Q: The target is a DUF3006 domain-containing protein from Sporomusaceae, with this sequence: MRLKAVIDRFEGSKAVLLAGEQEIGVNWPSELLPEAKEGDILAIEITVDVEATQQARAEIDALFEQIIRQDGNNNN

The binder is an antibody Fv, whose VH and VL chains start as: VH: QITLKESGPTLVKPTQTLTLTCTVSGFELSLRSINWIRQPPGKALEWLGVIYLRGGTEYNAAFMSRLTITKDNSKNQVVLTMNNMDPVDTATYYCARPMGTKDSNALDYWGQGTLVTVSS VL: DIQMTQSPSSLSASVGDRVTITCKASQDIEKFLAWYQQKPGKAPKLLIYDASNLQTGVPDRFSGSGYGTDFTFTISSLQPEDIATYFCQQYDSYPWTFGQGTKLEIK

Here is the predicted structure of the unmutated complex.
Amino acid sequence: MRLKAVIDRFEGSKAVLLAGEQEIGVNWPSELLPEAKEGDILAIEITVDVEATQQARAEIDALFEQIIRQDGNNNN
Amino acid sequence: QITLKESGPTLVKPTQTLTLTCTVSGFELSLRSINWIRQPPGKALEWLGVIYLRGGTEYNAAFMSRLTITKDNSKNQVVLTMNNMDPVDTATYYCARPMGTKDSNALDYWGQGTLVTVSS
Amino acid sequence: DIQMTQSPSSLSASVGDRVTITCKASQDIEKFLAWYQQKPGKAPKLLIYDASNLQTGVPDRFSGSGYGTDFTFTISSLQPEDIATYFCQQYDSYPWTFGQGTKLEIK
Repeated sequence: MRLKAVIDRFEGSKAVLLAGEQEIGVNWPSELLPEAKEGDILAIEITVDVEATQQARAEIDALFEQIIRQDGNNNN
Repeated sequence: QITLKESGPTLVKPTQTLTLTCTVSGFELSLRSINWIRQPPGKALEWLGVIYLRGGTEYNAAFMSRLTITKDNSKNQVVLTMNNMDPVDTATYYCARPMGTKDSNALDYWGQGTLVTVSS
Repeated sequence: DIQMTQSPSSLSASVGDRVTITCKASQDIEKFLAWYQQKPGKAPKLLIYDASNLQTGVPDRFSGSGYGTDFTFTISSLQPEDIATYFCQQYDSYPWTFGQGTKLEIK
């Protein structure tokens, strides 16, 4: 997903962004911004890391398989 | 060259409404916020409020019941309206622009100020 | 509201002296503090932002330091043109608030 946000203002250590066409207000830490000022438009790209997600699920599935094997050994 | 200039009446009677106009030049009003600040004679500066890029505002709670800030980007004008003026509201009124960066929001450009006297 | 308390309220010093002004915030404002110079009949002029950063075009005899609640403004060698009122301002949270000022005089 790609969207644009305008930096509306800075308040202390945060920026207030207006994101997307509906200009949804978002608080964003200033330390997580490059050099930027009021009125700058940010291009934001958000994607799901499919490999990291699959790896996390595989680790969970491996734990369940270990538990099932231990139960199965007890049944026999 | 970045400039801000306040204009409006210099004398207002008690209970009347004050209207001040800040005219800006050298930058796009649609891309920068504008603050209003006042200074009573011999006293500390008081922040009144701010208007942001999209017209949102924040007001000092001490004044918000009688304070309105509006703007017209096409005319490069920000307007301060303050109802029910009282002699204690006598002050020099300034408009100012913040640095507006991730590193600083200090007020780096100020208008020259306009003295408003509230007297019966 | 965050109260900003300056000390001293007035100060008299000689040309060449080191001048120090302090500002205390009633709560933690991190680095979000500015110092201004104001001469009679003029708008404030920004000198220092984010507690310690010198604004463009400001002489390096001016400096600032501090973080949190306690801040210091220094003129390393006072010049005749430095006669003014100096004040701090916090911009961490609304409403923005200003110190009451320190009137600096020569001699």

Where on the target does it sit?

A: The structures and outcomes here all come from a structural model, so they are plausible predictions that no measurement has confirmed. Numbering is sequential along each chain, and binder residues are marked VH or VL.

The site spans strands and loops, mainly target D8 to S13 and S30 to G39, plus L18 and E23, and is rich in acidic residues. VH R32, VH S33 and VH G100 gather around target E38. CDR-H2 covers target D8, R9, L18 and E23, VH K102 reaches the loop from target S30 to A36, and VL meets target E11 to S13.

Q: Does VH Y52F gain or lose affinity compared with the starting design?

A: It gains predicted affinity and becomes the current lead. Both rings rest against target D8 and R9 from CDR-H2, so that contact does not need the tyrosine hydroxyl. Elsewhere, VH R32 now leans on target E38, and VL D92 makes a backbone-to-backbone hydrogen bond with target G12. Removing the hydroxyl may let the whole interface settle more closely.

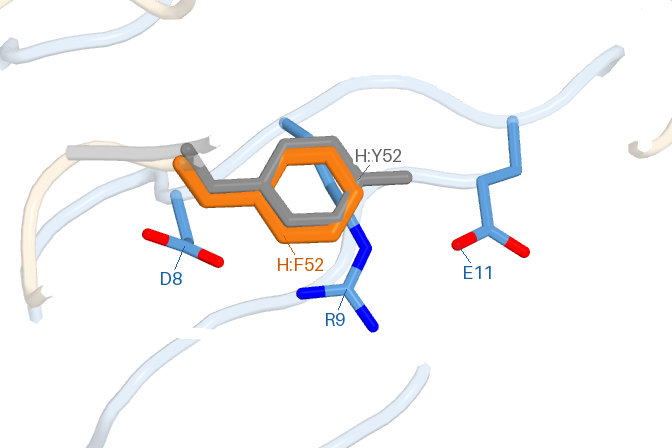
VH Y52F beside target D8, R9 and E11, with the old side chain gray, the new one orange and target residues blue. In every panel, a dashed line is a polar contact in that particular model; the discussion ignores those that don't recur across predictions.

Q: Can you tell me whether VH L53F improves or worsens binding?

A: It is predicted to worsen it greatly. In the current lead, this CDR-H2 leucine lies against target D8 and E38, and its backbone hydrogen-bonds to D8. With phenylalanine the complex cannot be modelled reliably, so there are no new contacts to interpret. The ring may simply not fit.

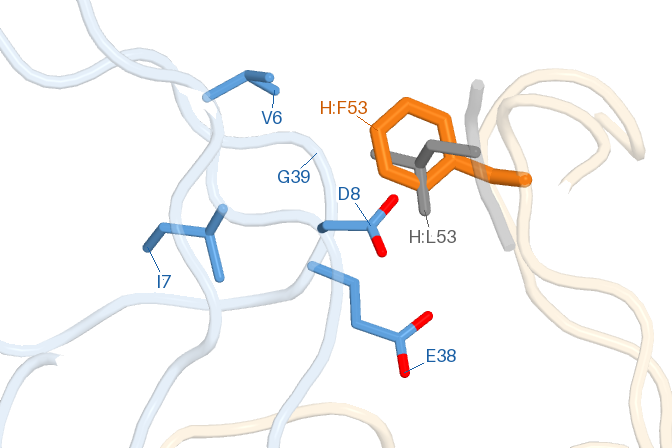
VH L53F with target V6, I7, D8, E38 and G39.

Q: Does VH R54K improve affinity?

A: No, predicted affinity is steady, and arginine stays. Lysine keeps this CDR-H2 position's salt bridge to target E23 and its contact with target L18, though it no longer nestles against E23. Either long, positive side chain seems to serve.

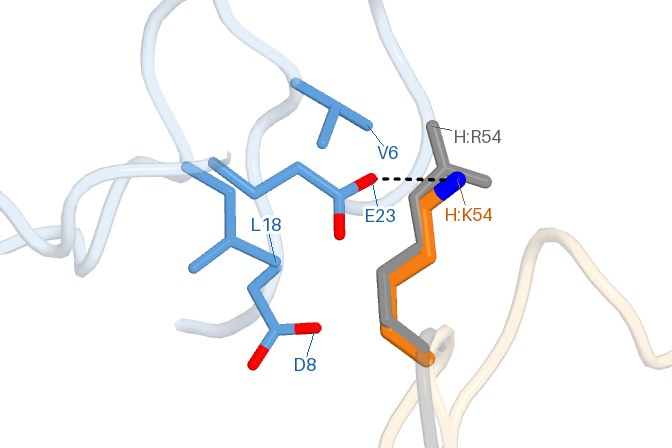
VH R54K with target V6, D8, L18 and E23.

Q: Does VH F52I make the association less stable?

A: Yes, far less stable in the model. Isoleucine still touches target D8 and R9, but neighbouring VH L53 loses its backbone hydrogen bond to D8. A flat ring may seat this loop in a way that a branched aliphatic side chain cannot.

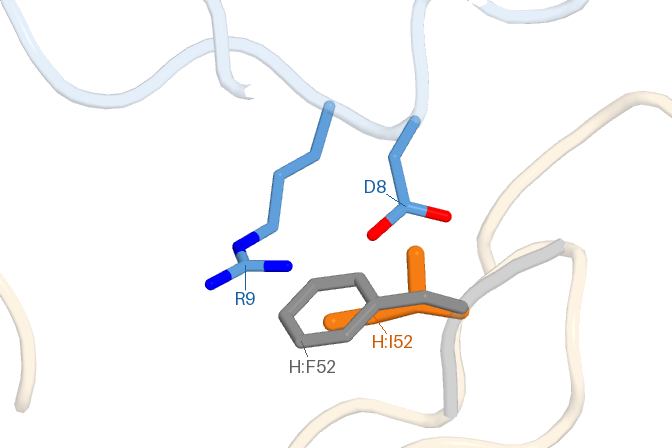
VH F52I with target D8 and R9.

Q: And does VH F52K gain or lose affinity against the current lead?

A: It loses a great deal of predicted affinity, so phenylalanine stays. Lysine also reaches target D8 and R9, but brings its positive charge close to R9, while VH R32 loses its snug fit against target E38. Repulsion probably contributes, although the isoleucine result suggests that losing the ring is costly in itself.

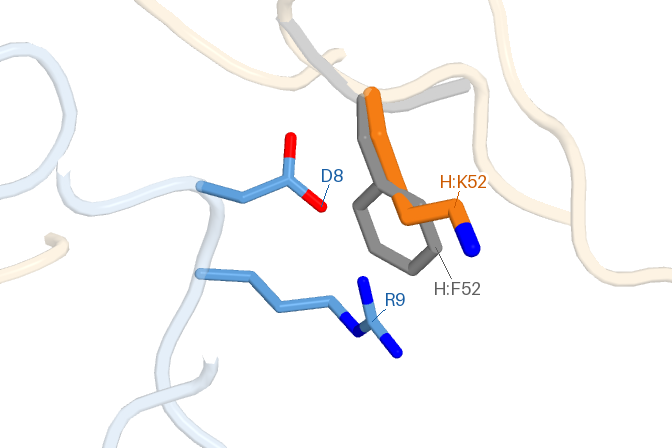
VH F52K with target D8 and R9.

Q: Does VL D92N improve or worsen binding?

A: Neither; it looks neutral in the prediction and is not kept. This CDR-L3 residue bonds to target G12 backbone to backbone, which asparagine does just as aspartate does.

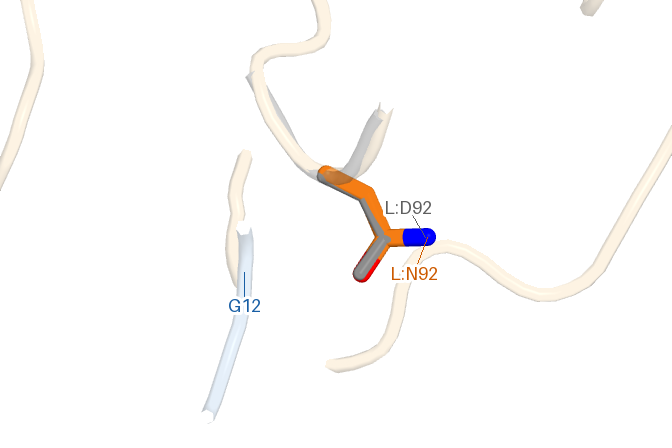
VL D92N with target G12.

Q: Could you say whether VH D103T improves affinity?

A: It does not; computed affinity holds level, and aspartate stays. That CDR-H3 aspartate sits near target E35, another negative charge, whereas threonine only grazes E35. Removing a like charge might be expected to help, so the repulsion is perhaps weak, screened by water.

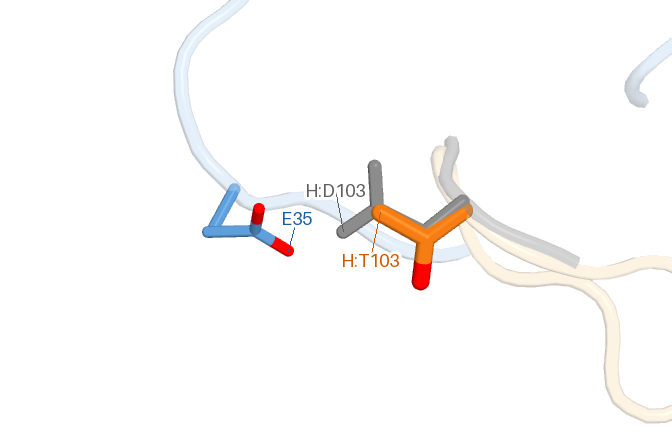
VH D103T with target E35.

Q: Does VL Y94N destabilize the association?

A: Yes, the modelled association becomes less stable, so tyrosine stays. Its ring extends from CDR-L3 to target E11, while the shorter asparagine makes no lasting contact with the target. A salt bridge appears between VH E58 and target R9, but apparently does not make up for the lost ring contact.

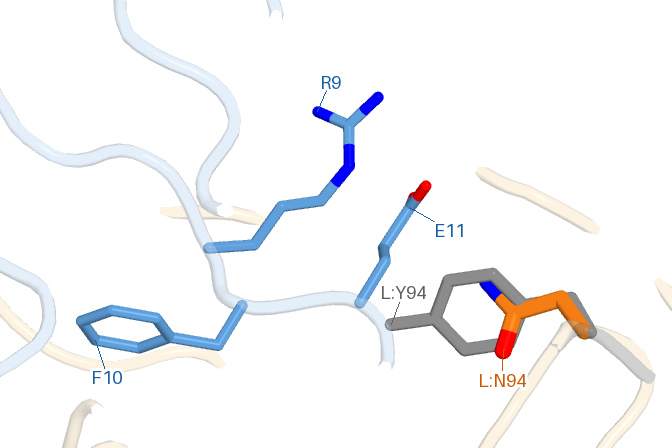
VL Y94N with target R9, F10 and E11.

Q: Explain whether the VH S33T design gains or loses affinity.

A: It is predicted to gain affinity, and becomes the current lead, with VH Y52F retained. In CDR-H1, serine hydrogen-bonds to target E38 through both backbone and side chain. Threonine keeps those bonds and also presses against E38, while VH R32 and VH L53 lose their close packing with that glutamate. The extra methyl group plausibly improves the local fit without sacrificing the hydroxyl.

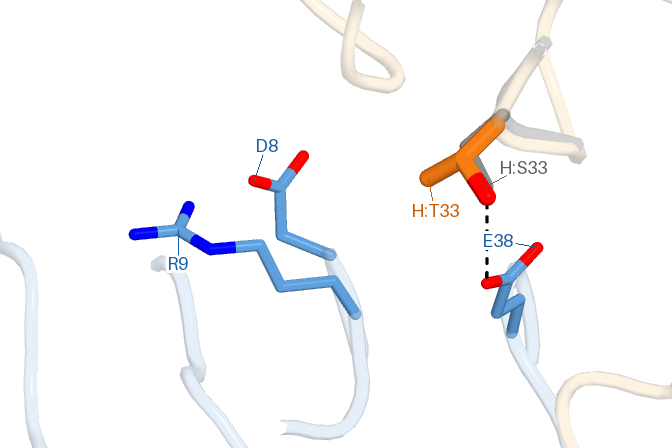
VH S33T with target D8, R9 and E38.

Q: Is binding better or worse with VL D92F?

A: Neither, by prediction, and the current lead stands. The main-chain hydrogen bond to target G12 survives the swap from a small acid to a large aromatic, and the ring finds no target contact of its own.

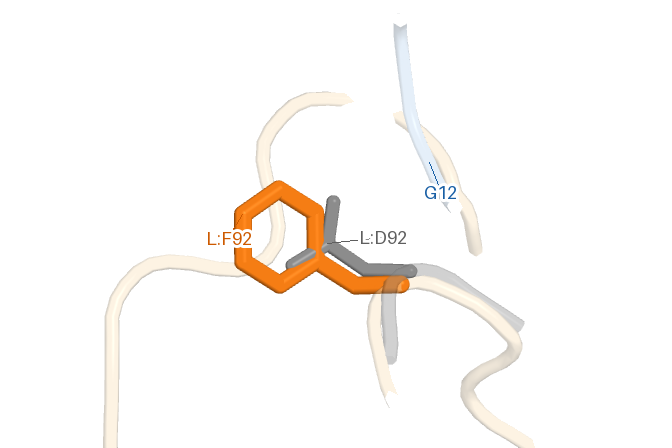
VL D92F with target G12.

Q: Does VL D92N improve affinity now that VH T33 is present?

A: No, expected affinity is again steady, and aspartate stays. The same bond to target G12 persists, supporting the idea that this position works through its backbone.

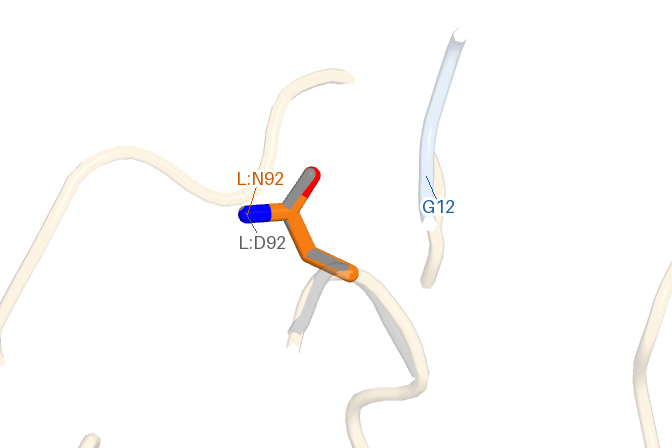
VL D92N beside target G12.

Q: Does VH L53K make the complex less stable?

A: Yes, it is predicted to be much less stable. Leucine touches target D8 and hydrogen-bonds to it through the backbone. Lysine spreads across target V6, D8 and G39 but lacks that bond, and may pay for placing a charge beside the nonpolar valine. Together with the phenylalanine design, this suggests a spot suited to leucine's size and shape, and leucine stays.

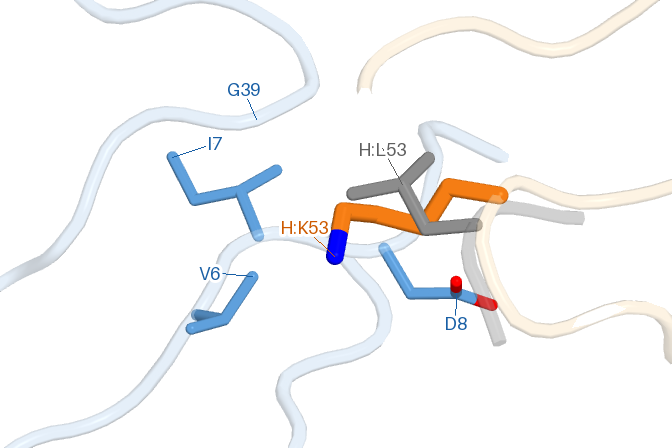
VH L53K with target V6, I7, D8 and G39.

Q: Does VH D103N gain or lose affinity?

A: Neither; modelled affinity is conserved, and the substitution is not kept. Asparagine replaces the like-charge pairing with a hydrogen bond to target E35. However, adjacent VH K102 loses its contact with E35 and its hydrogen bond to the backbone of target S30. These changes may cancel or, as threonine suggests, the position may matter little.

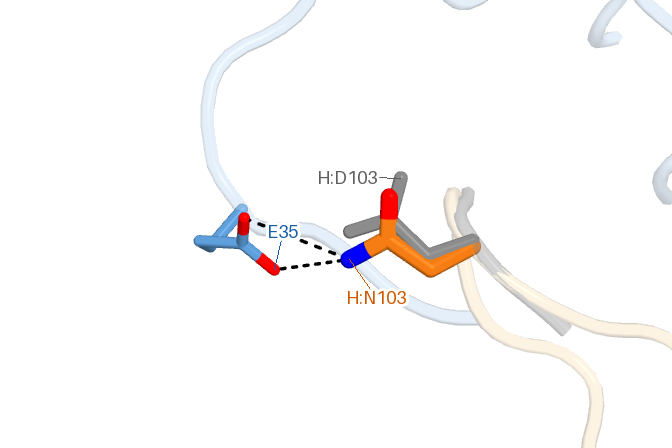
VH D103N with target E35.

Q: Can you tell me whether VH T101Y helps or harms binding?

A: Neither; it is predicted to be neutral, so threonine stays. Both residues lie against target K37 from CDR-H3. The larger ring gains no new partner, and VH K102 slips away from target E35 at no evident cost.

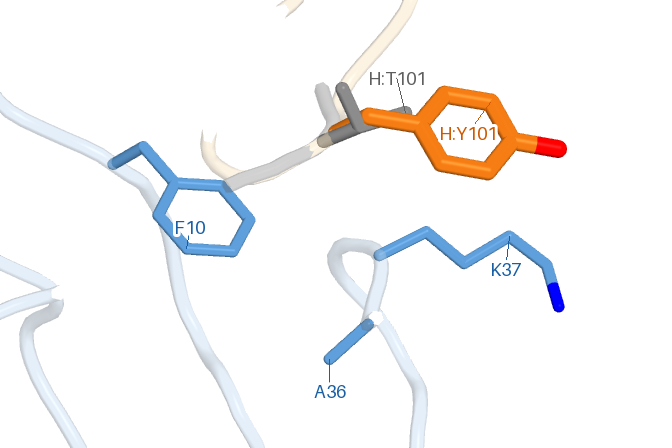
VH T101Y with target F10, A36 and K37.

Q: Does VH T101S raise affinity?

A: No, predicted affinity is about the same, and the current lead stands. Serine only brushes target F10, A36 and K37, and VH K102 no longer rests against target S30. With both larger and smaller residues tolerated, threonine's contact with K37 seems to contribute little.

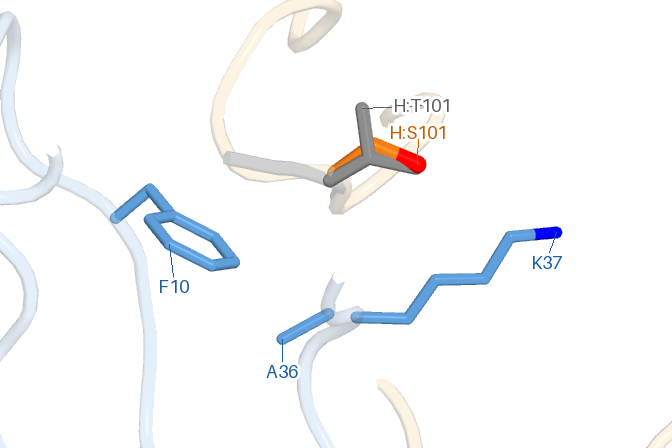
VH T101S with target F10, A36 and K37.

Q: Does VH M99I weaken the association?

A: No, its computed stability is about the same, and methionine stays. Neither side chain at this CDR-H3 position makes sustained contact with the target, which probably explains the indifference.

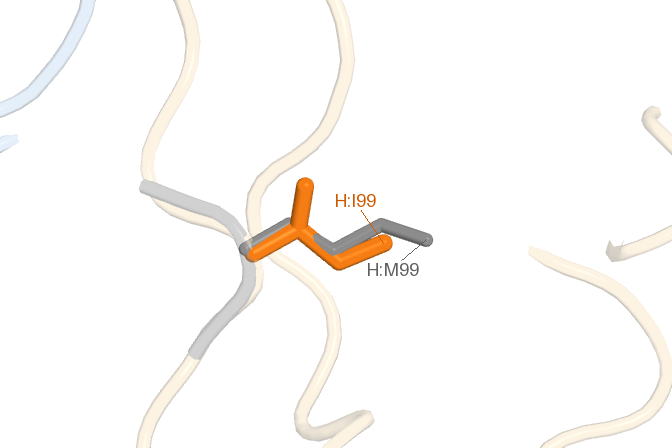
VH M99I, with no target residue close enough to be drawn.

Q: Explain whether VH R54W gains or loses affinity compared with the current lead.

A: It loses predicted affinity and is not kept. Tryptophan retains the contact with target L18 and settles against target D8, hydrogen-bonding to it through backbone and side chain. But it gives up arginine's contact and salt bridge with target E23. Since lysine keeps that bridge and is tolerated, the charge pair appears to be worth more than the new bonds.

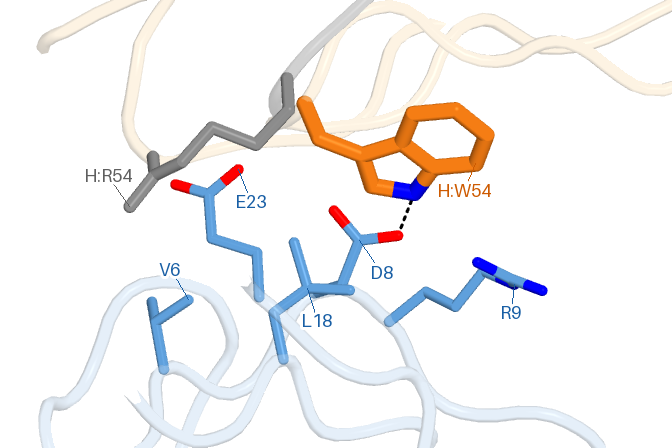
VH R54W with target V6, D8, R9, L18 and E23.

Q: Which design is best overall?

A: The one carrying VH Y52F and VH S33T. It is predicted to bind far better than the starting design, though confidence in its modelled interface is only moderate. Its sequence is: VH: QITLKESGPTLVKPTQTLTLTCTVSGFELSLRTINWIRQPPGKALEWLGVIFLRGGTEYNAAFMSRLTITKDNSKNQVVLTMNNMDPVDTATYYCARPMGTKDSNALDYWGQGTLVTVSS VL: DIQMTQSPSSLSASVGDRVTITCKASQDIEKFLAWYQQKPGKAPKLLIYDASNLQTGVPDRFSGSGYGTDFTFTISSLQPEDIATYFCQQYDSYPWTFGQGTKLEIK

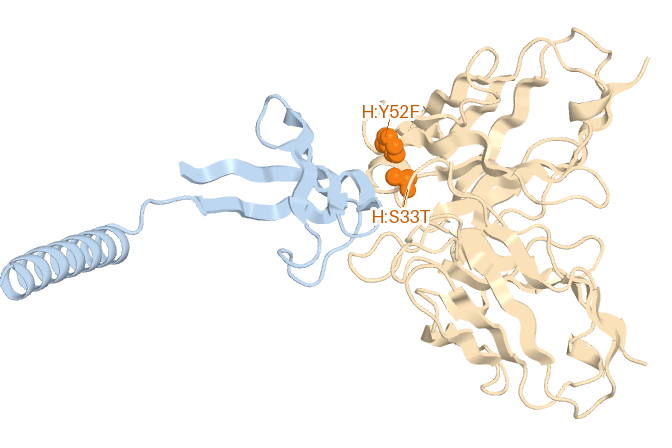
The whole final complex, with the target pale blue, the binder pale orange and the side chains of VH T33 and VH F52 as orange spheres.

Q: What does this target want from a binder?

A: The predictions favor a close fit around target D8, R9 and E38. That means threonine at VH 33 to both hydrogen-bond and pack with E38, an aromatic ring at VH 52 over D8 and R9, preferably phenylalanine, and leucine at VH 53 with its backbone bonded to D8. They also favor arginine or lysine at VH 54 to pair with target E23, and tyrosine at VL 94 against target E11.

Hydrogen bonds from VH G100, VH K102, VH N105 and VL D92 to the target's backbone also feature in the modelled interface, as does the salt bridge from VH R32 to target E38, although no design isolates their worth. The side chains at VL 92 and at VH 99, 101 and 103 accept the substitutions tried without predicted gain.

The predictions argue against replacing the ring at VH 52 or VL 94, putting phenylalanine or lysine at VH 53, or trading the charge at VH 54 for tryptophan. Acidic as the site is, they favor positive charge at VH 54, where it has a salt-bridge partner, and uncharged, well-fitting side chains at VH 52 and VH 53.